An acidic surface is a demanding partner for an antibody, because its carboxylates are well solvated and costly to bury. The site considered here, on a DUF910 family protein from Brevibacillus, sets several of them beside a short strand and a few nonpolar side chains.

The target sequence is: MKINPNEFDLKAFLHRFGLVIYTGDPEGDLLLIEDEIRELYELNVIDKEEFIEAMSALRSKRKAEGRE

The starting antibody Fv is: VH: QVQLQESGPGLVKPSETLSLTCTVSGGSISSAGSVWGWIRQPPGKGLEWIGSIYSSGTTKYNPSLKSRVTISVDTSKNQFSLKMNSMTAADTAVYYCARSGRQRDSDGTTYVFGPFGYWGQGTLVTVSS VL: QSALTQPPSVSGAPGQRVAISCTGSSANIGASNNVHWYQQLPRTAPKLLIYGNSNRDSGVPDRFSGSQSGTSASLVITGLQPEDEADYFCQSYDSSLRAYVFGTGTKVTVL

A model of the two together, with the target as the first chain:
């Protein structure tokens, strides 16, 4: 259960669009996820607010995976 | 349906640069959510990941090879390439290109999995004077 | 130096069961990084067989199964067939090296 109400649930978000991404490289998976989110926005499948929220959540997870 | 084909010279002199190209057919190299990789296999030995490039243009390299490897994409030719500097006899191997796996299940969900879901046939590169 | 260790060879008669172990560490399989398995028939490119520890790729017979526990993984072939004679490689991601690592490979011989 997530405690941080500001954190967007990336797994649930992608699943709404029929996508499951899991290559086994956590950092690489985030690169693939970013690519899919950008395409959804470019195709007008998601609006600007959803795009900003998803990208913010993605960047937060990327910082946690990188730790450097 | 996606098919990958390696091309390049089969013989490289020591200290020279290897240049290989992977031509992609049956799909676009720019497709979202794709990772494209290079793997090698010395004769009679195991597999070694060289590096990968994501459709975003981001690259990741095997740290043991990073100083002499460059992977790039030419979207106009639907190709990605490997350059490896300072070749030695130890670099003699079959070189494969590969793409991440992608499968749609019966309920319409698309899974992107494993970085090496589709492989080219491989090309032997021999380093010899 | 491979991060994943496999037995060099296993053998069985047609119809028998063989198991191939893939031993890793806390940095790869033990870090909950998925294990993938590849079949390499003689003089051919590797072909994805099992992804995500236990999922068969399209067209792979159900006599192939994969599992993972702790820092190790296993590929089991039941009802062994002559066409299963090949090299088999496990593969995972090593979080410490930040690299994809392959197992040492196992030759399956059908007697």
């Amino acid at each position: 259960m997530k405690i941080n109400p500001n954190e967007f649930d990336l797994k649930a978000f992608l699943h709404r669009f029929g996508l499951v991404i899991y290559t086994g490289d956590p950092e690489g998976d985030l690169l693939l996820i970013e690519d899919e989110i950008r395409e959804l926005y470019e195709l007008n499948v998601i609006d600007k607010e959803e795009f900003i929220e998803a990208m913010s959540a993605l960047r937060s997870k990327r910082k946690a995976e990188g730790r450097e | 349906q996606v098919q990958l084909q390696e091309s390049g010279p089969g013989l490289v002199k020591p200290s020279e640069t290897l240049s290989l190209t992977c031509t992609v057919s049956g799909g676009s190299i720019s497709s979202a959510g794709s990772v494209w990789g290079w793997i090698r296999q010395p004769p009679g030995k195991g597999l070694e990941w060289i590096g990968s490039i994501y459709s975003s243009g981001t690259t990741k390299y095997n740290p043991s090879l990073k100083s002499r490897v460059t992977i790039s994409v030419d979207t106009s030719k639907n190709q990605f390439s490997l350059k490896m500097n300072s070749m030695t006899a130890a670099d003699t191997a079959v070189y494969y290109c590969a793409r991440s796996g992608r499968q749609r299940d019966s309920d319409g969900t698309t899974y992107v999995f494993g970085p090496f879901g589709y492989w080219g046939q491989g090309t032997l590169v021999t380093v010899s004077s | 130096q491979s991060a994943l260790t496999q037995p060099p060879s296993v053998s069985g008669a047609p119809g028998q069961r063989v198991a191939i172990s893939c031993t890793g560490s806390s940095a790869n399989i033990g870090a909950s990084n998925n294990v993938h398995w590849y079949q390499q028939l003689p003089r051919t490119a590797p072909k994805l067989l099992i992804y995500g520890n236990s999922n068969r790729d399209s067209g792979v017979p159900d006599r192939f199964s994969g599992s993972q526990s702790g820092t190790s993984a296993s590929l089991v072939i039941t009802g062994l067939q002559p066409e299963d004679e090949a090299d088999y490689f496990c593969q995972s991601y090593d979080s410490s090296l930040r690299a994809y690592v392959f197992g040492t490979g196992t030759k399956v011989t059908v007697l």

Residues are numbered sequentially along each chain; those of the binder are marked heavy or light, and all others belong to the target. Every structure and shift in binding described here is computed, not observed.

The first step is heavy p.Tyr111Lys, in CDR-H3, where the tyrosine rests against Val20. The predicted affinity of the variant, set against the starting design, comes out ahead, and it becomes the parent sequence. The lysine forms salt bridges with Glu36 and Glu39, and takes over from heavy Thr110 both the Leu19 contact and the backbone hydrogen bonds to Gly18 and Val20. Charge pairing and the shifted strand register probably both contribute.

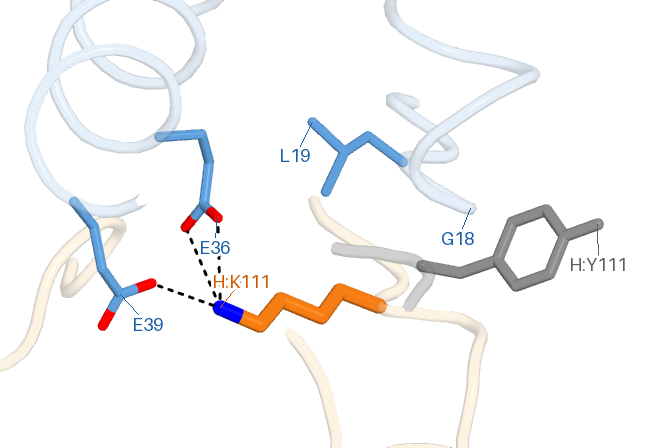
Heavy p.Tyr111Lys, with the old binder laid onto the new pose, showing the old side chain in gray, the new in orange, and target Gly18, Leu19, Glu36 and Glu39 in blue. In every panel, a dashed line is a polar contact in that particular model; the text counts only contacts that most of the models share.

Heavy p.Ala32Asn alters a CDR-H1 alanine that lies against Asp35 and Glu39. The binder is predicted to hold the target less firmly, and the change is dropped. The asparagine touches only Glu39, and heavy Gly33 loses its backbone hydrogen bond to Asp35. In this setting the amide seems to find no compensating partner.

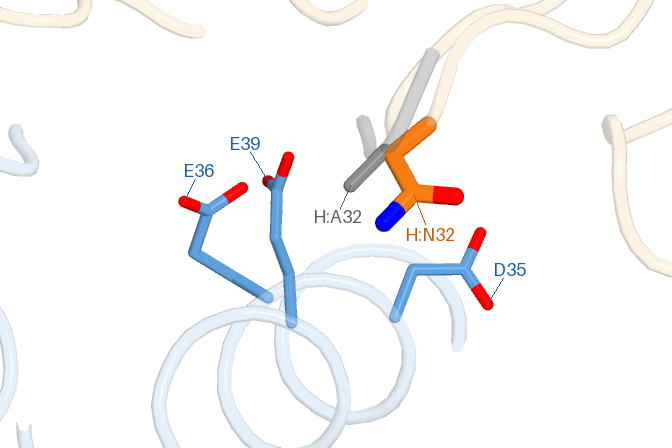
Heavy p.Ala32Asn beside target Asp35, Glu36 and Glu39.

The next step pairs heavy p.Lys60Gln with light p.Asn34Met. The CDR-H2 lysine forms salt bridges with Asp25 and Glu27, while the CDR-L1 asparagine contacts Tyr22. The computed effect on binding is unfavorable, so the parent sequence stands. Methionine still meets Tyr22, but glutamine offers only a hydrogen bond to Asp25. Lost charge pairing is a plausible cause, although neither change is isolated.

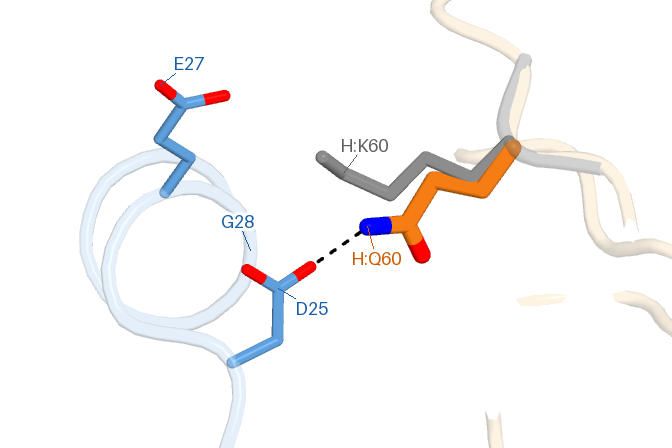
Heavy p.Lys60Gln beside target Asp25, Glu27 and Gly28.

Heavy p.Lys60Pro replaces the same partner of Asp25 and Glu27. Predicted affinity goes down sharply, and the lysine stays. No reliable complex emerges, so contacts cannot be read, but proline removes the charge and may also distort the backbone.

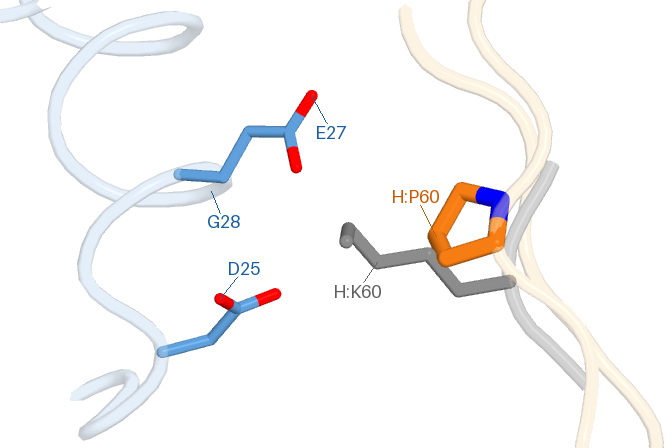
Heavy p.Lys60Pro with target Asp25, Glu27 and Gly28.

Heavy p.Ala32Asn is then combined with heavy p.Gly114Leu. The alanine contacts Asp35 and Glu39, and the CDR-H3 glycine only grazes Tyr22 and Thr23. Modelled affinity rises, and both changes enter the parent sequence. The asparagine now hydrogen-bonds to Glu36 and Glu39, the leucine and heavy Pro115 settle against Tyr22, and heavy Arg102 gains a salt bridge to Glu39. Since the asparagine alone is unfavorable, its value appears to depend on the accompanying change in CDR-H3.

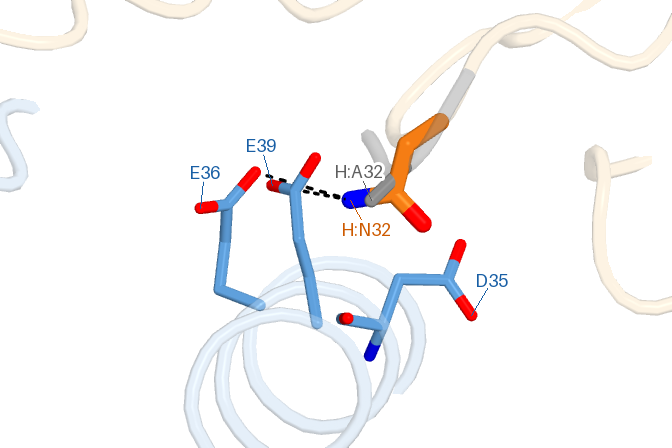
Heavy p.Ala32Asn in the paired variant, with target Asp35, Glu36 and Glu39.

Light p.Gly52Pro affects a CDR-L2 glycine at the fringe of Tyr22. In predicted affinity the variant comes out behind the parent sequence and is set aside. Proline lies against Tyr22 and heavy Pro115 reaches Thr23, but heavy Val112 loses its Tyr22 contact. This exchange does not clearly explain the result; backbone strain is one possibility.

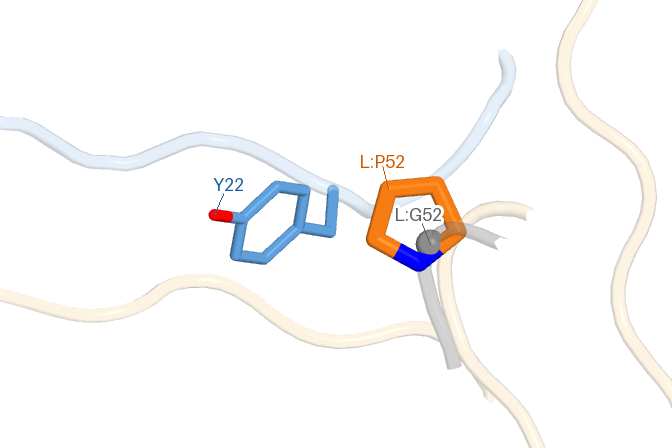
Light p.Gly52Pro beside target Tyr22.

Heavy p.Leu114Lys exchanges the leucine that leans on Tyr22. The binder is expected to hold the target about as firmly, and leucine is retained. The lysine gives up Tyr22 and merely brushes Thr23, which suggests that leucine packing is dispensable and that the earlier gain may owe more to replacing glycine.

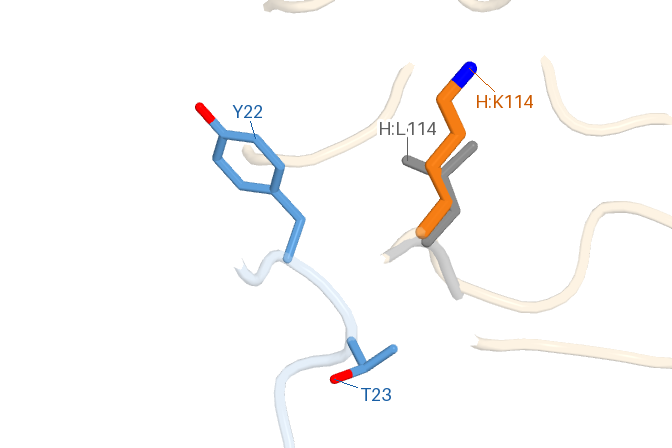
Heavy p.Leu114Lys beside target Tyr22 and Thr23.

Heavy p.Phe113Ile concerns a CDR-H3 residue whose backbone now pairs with Val20 and Tyr22, and which nestles against Ile21, Leu32 and Glu36. The predicted effect is unfavorable, and phenylalanine remains. Isoleucine preserves the backbone bonds and nonpolar contacts and adds Leu19, but Glu36 loses touch with this position, heavy Asn32 and heavy Arg102. The ring may therefore help organize the polar network around Glu36.

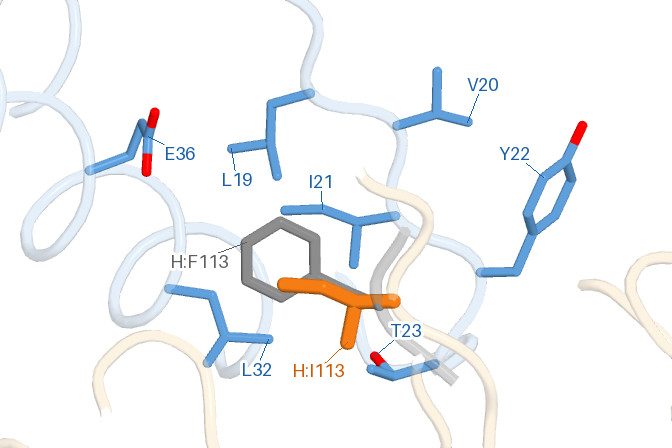
Heavy p.Phe113Ile among target Leu19 to Thr23, Leu32 and Glu36.

Heavy p.Ser100Glu changes a CDR-H3 serine that scarcely reaches Thr23. Computed affinity holds roughly steady, and the change is not adopted. The glutamate is equally peripheral, and gains and losses elsewhere in the interface apparently cancel.

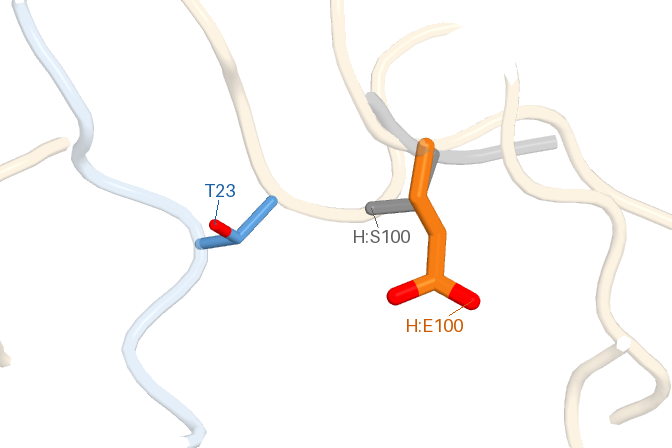
Heavy p.Ser100Glu near target Thr23.

Heavy p.Lys60Tyr and heavy p.Phe113Asn together replace the lysine paired with Asp25 and Glu27 and the ring against Ile21, Leu32 and Glu36. Predicted affinity falls steeply, and neither is kept. The variant cannot be placed on the target with confidence. Losing a charge pair and a nonpolar anchor could each do harm, but their shares cannot be separated.

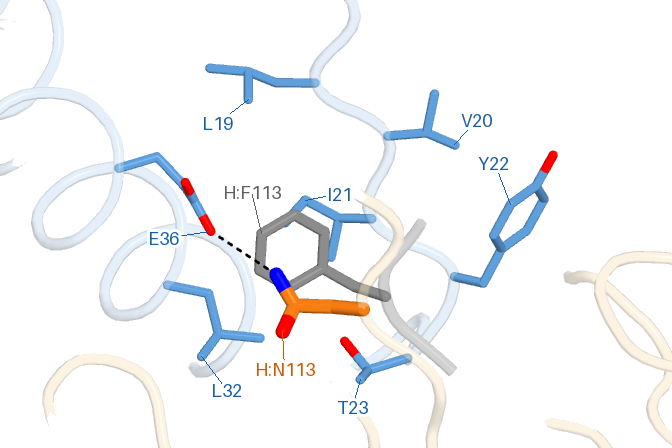
Heavy p.Phe113Asn with target Leu19 to Thr23, Leu32 and Glu36.

Heavy p.Gly33Glu comes with light p.Tyr93His. The CDR-H1 glycine skims Leu32 and Asp35, and the CDR-L3 tyrosine covers Gly24, Asp25 and Pro26. The variant's modelled affinity comes out far behind, leaving the parent sequence in place. Histidine keeps the tyrosine's contacts, whereas glutamate, despite a backbone hydrogen bond to Asp35, brings its charge close to Glu36 and Glu39. Other heavy-chain contacts with Glu36 are lost. Repulsion is the likelier explanation, though the histidine may contribute.

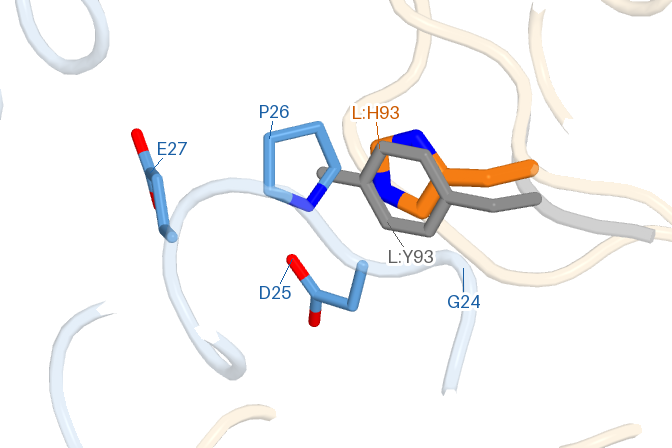
Light p.Tyr93His beside target Gly24, Asp25, Pro26 and Glu27.

Heavy p.Lys60Arg again varies the residue facing Asp25 and Glu27. The binder is predicted to hold the target more firmly, and arginine joins the parent sequence. Both salt bridges persist and the side chain also lies along Glu27. Elsewhere light His36 gains contact with Tyr22 as heavy Leu114 loses it, and light Tyr100 closes on Thr23. The broad guanidinium group probably spans the carboxylates better than an amine does.

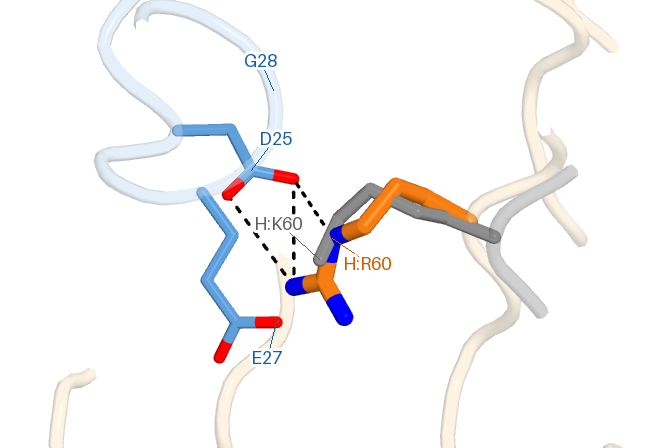
Heavy p.Lys60Arg beside target Asp25, Glu27 and Gly28.

Another step joins heavy p.Asn32Ser to light p.Tyr100His. The asparagine touches Asp35 and hydrogen-bonds to Glu36 and Glu39; the CDR-L3 tyrosine bonds to the Thr23 backbone and rests on Thr23 and Asp25. The computed effect is strongly unfavorable, and both are discarded. Serine hardly reaches the acidic residues, and histidine moves its hydrogen bond to the Gly24 backbone. Either side chain may be too short for its predecessor's role.

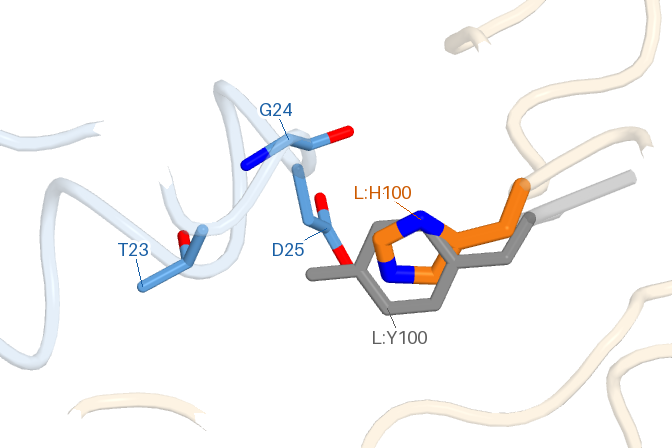
Light p.Tyr100His beside target Thr23, Gly24 and Asp25.

Heavy p.Arg102Glu and light p.Tyr93Pro replace the CDR-H3 arginine that bridges Glu36 and Glu39 and the tyrosine over Asp25 and Pro26. Predicted affinity goes down markedly, and the parent sequence is unchanged. The glutamate faces Glu36 with like charge, heavy Asn32 and heavy Phe113 lose their hold on that residue, and proline contacts only Gly24. Charge reversal and lost aromatic packing are both credible causes.

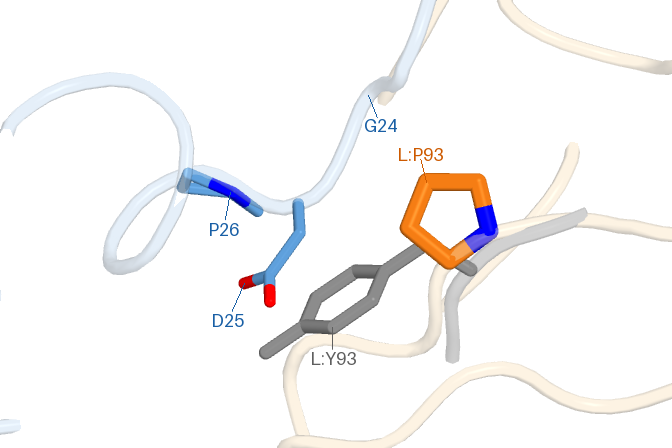
Light p.Tyr93Pro beside target Gly24, Asp25 and Pro26.

Heavy p.Tyr54Leu is made with light p.Tyr100Ile. The first tyrosine, in CDR-H2, lies across Gly28, Leu31 and Leu32, and the second engages Thr23 and Asp25. Modelled affinity falls a long way, so both tyrosines stay. No dependable bound arrangement is obtained. Branched aliphatic groups may be poor substitutes for these rings, but neither change can be singled out.

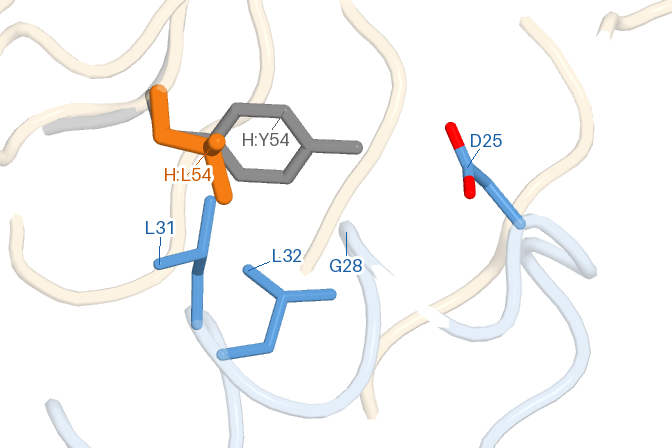
Heavy p.Tyr54Leu, laid onto the earlier design's pose, with target Asp25, Gly28, Leu31 and Leu32.

Heavy p.Thr109Val alters a CDR-H3 threonine in marginal contact with Phe17 and Gly18. Predicted affinity comes out about even with the parent sequence, which is retained. Valine is similar in size and just as remote, so the hydroxyl presumably matters little.

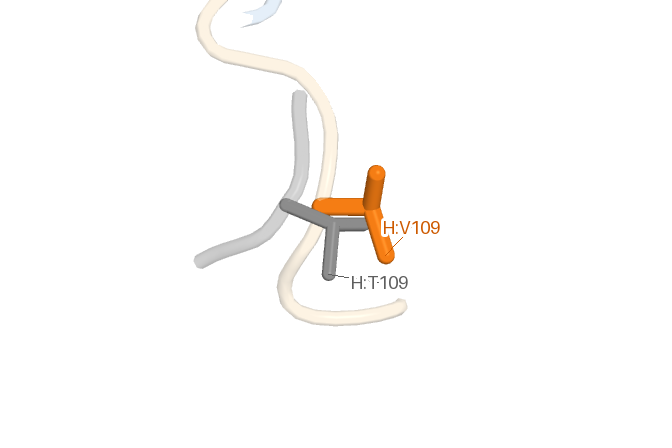
Heavy p.Thr109Val, with no target residue near enough to be drawn.

The best design carries heavy p.Ala32Asn, p.Lys60Arg, p.Tyr111Lys and p.Gly114Leu, with the light chain unaltered. It is predicted to bind far better than the starting design, and its interface is modelled with confidence.

Its sequence is: VH: QVQLQESGPGLVKPSETLSLTCTVSGGSISSNGSVWGWIRQPPGKGLEWIGSIYSSGTTRYNPSLKSRVTISVDTSKNQFSLKMNSMTAADTAVYYCARSGRQRDSDGTTKVFLPFGYWGQGTLVTVSS VL: QSALTQPPSVSGAPGQRVAISCTGSSANIGASNNVHWYQQLPRTAPKLLIYGNSNRDSGVPDRFSGSQSGTSASLVITGLQPEDEADYFCQSYDSSLRAYVFGTGTKVTVL

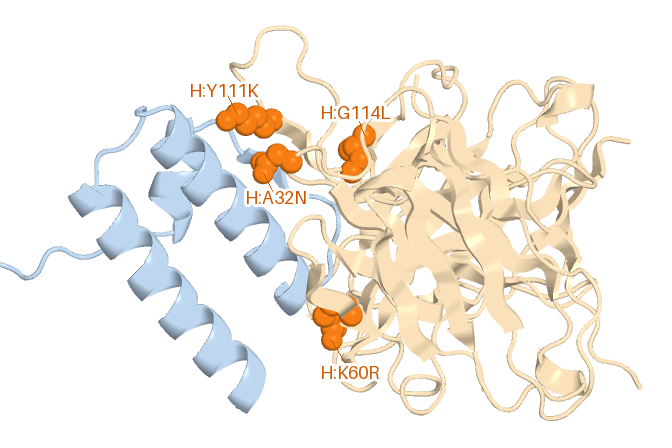
The whole final complex, with the target in pale blue, the binder in pale orange and the side chains that differ from the start as orange spheres.

The predictions favor a binder that meets both acidic patches with positive charge: heavy Arg60, in preference to lysine, at Asp25 and Glu27, supported by light Arg98, and heavy Arg102 and Lys111 around Glu36 and Glu39. Heavy Asn32 adds hydrogen bonds there, but is favored only in designs where heavy Gly114 is also replaced. Between the patches, the backbones of heavy Lys111 and Phe113 pair with the target from Gly18 to Tyr22, and the phenylalanine ring is preferred to isoleucine over Ile21 and Leu32. Heavy Tyr54, light Tyr93 and light Tyr100 appear worth keeping, although each is varied only alongside another change.

Heavy positions 100, 109 and 114 tolerate the substitutions tried. The predictions argue against acidic side chains near Glu36 and Glu39, uncharged residues at heavy position 60, smaller replacements for these aromatic anchors, and proline at heavy position 60 or light position 52.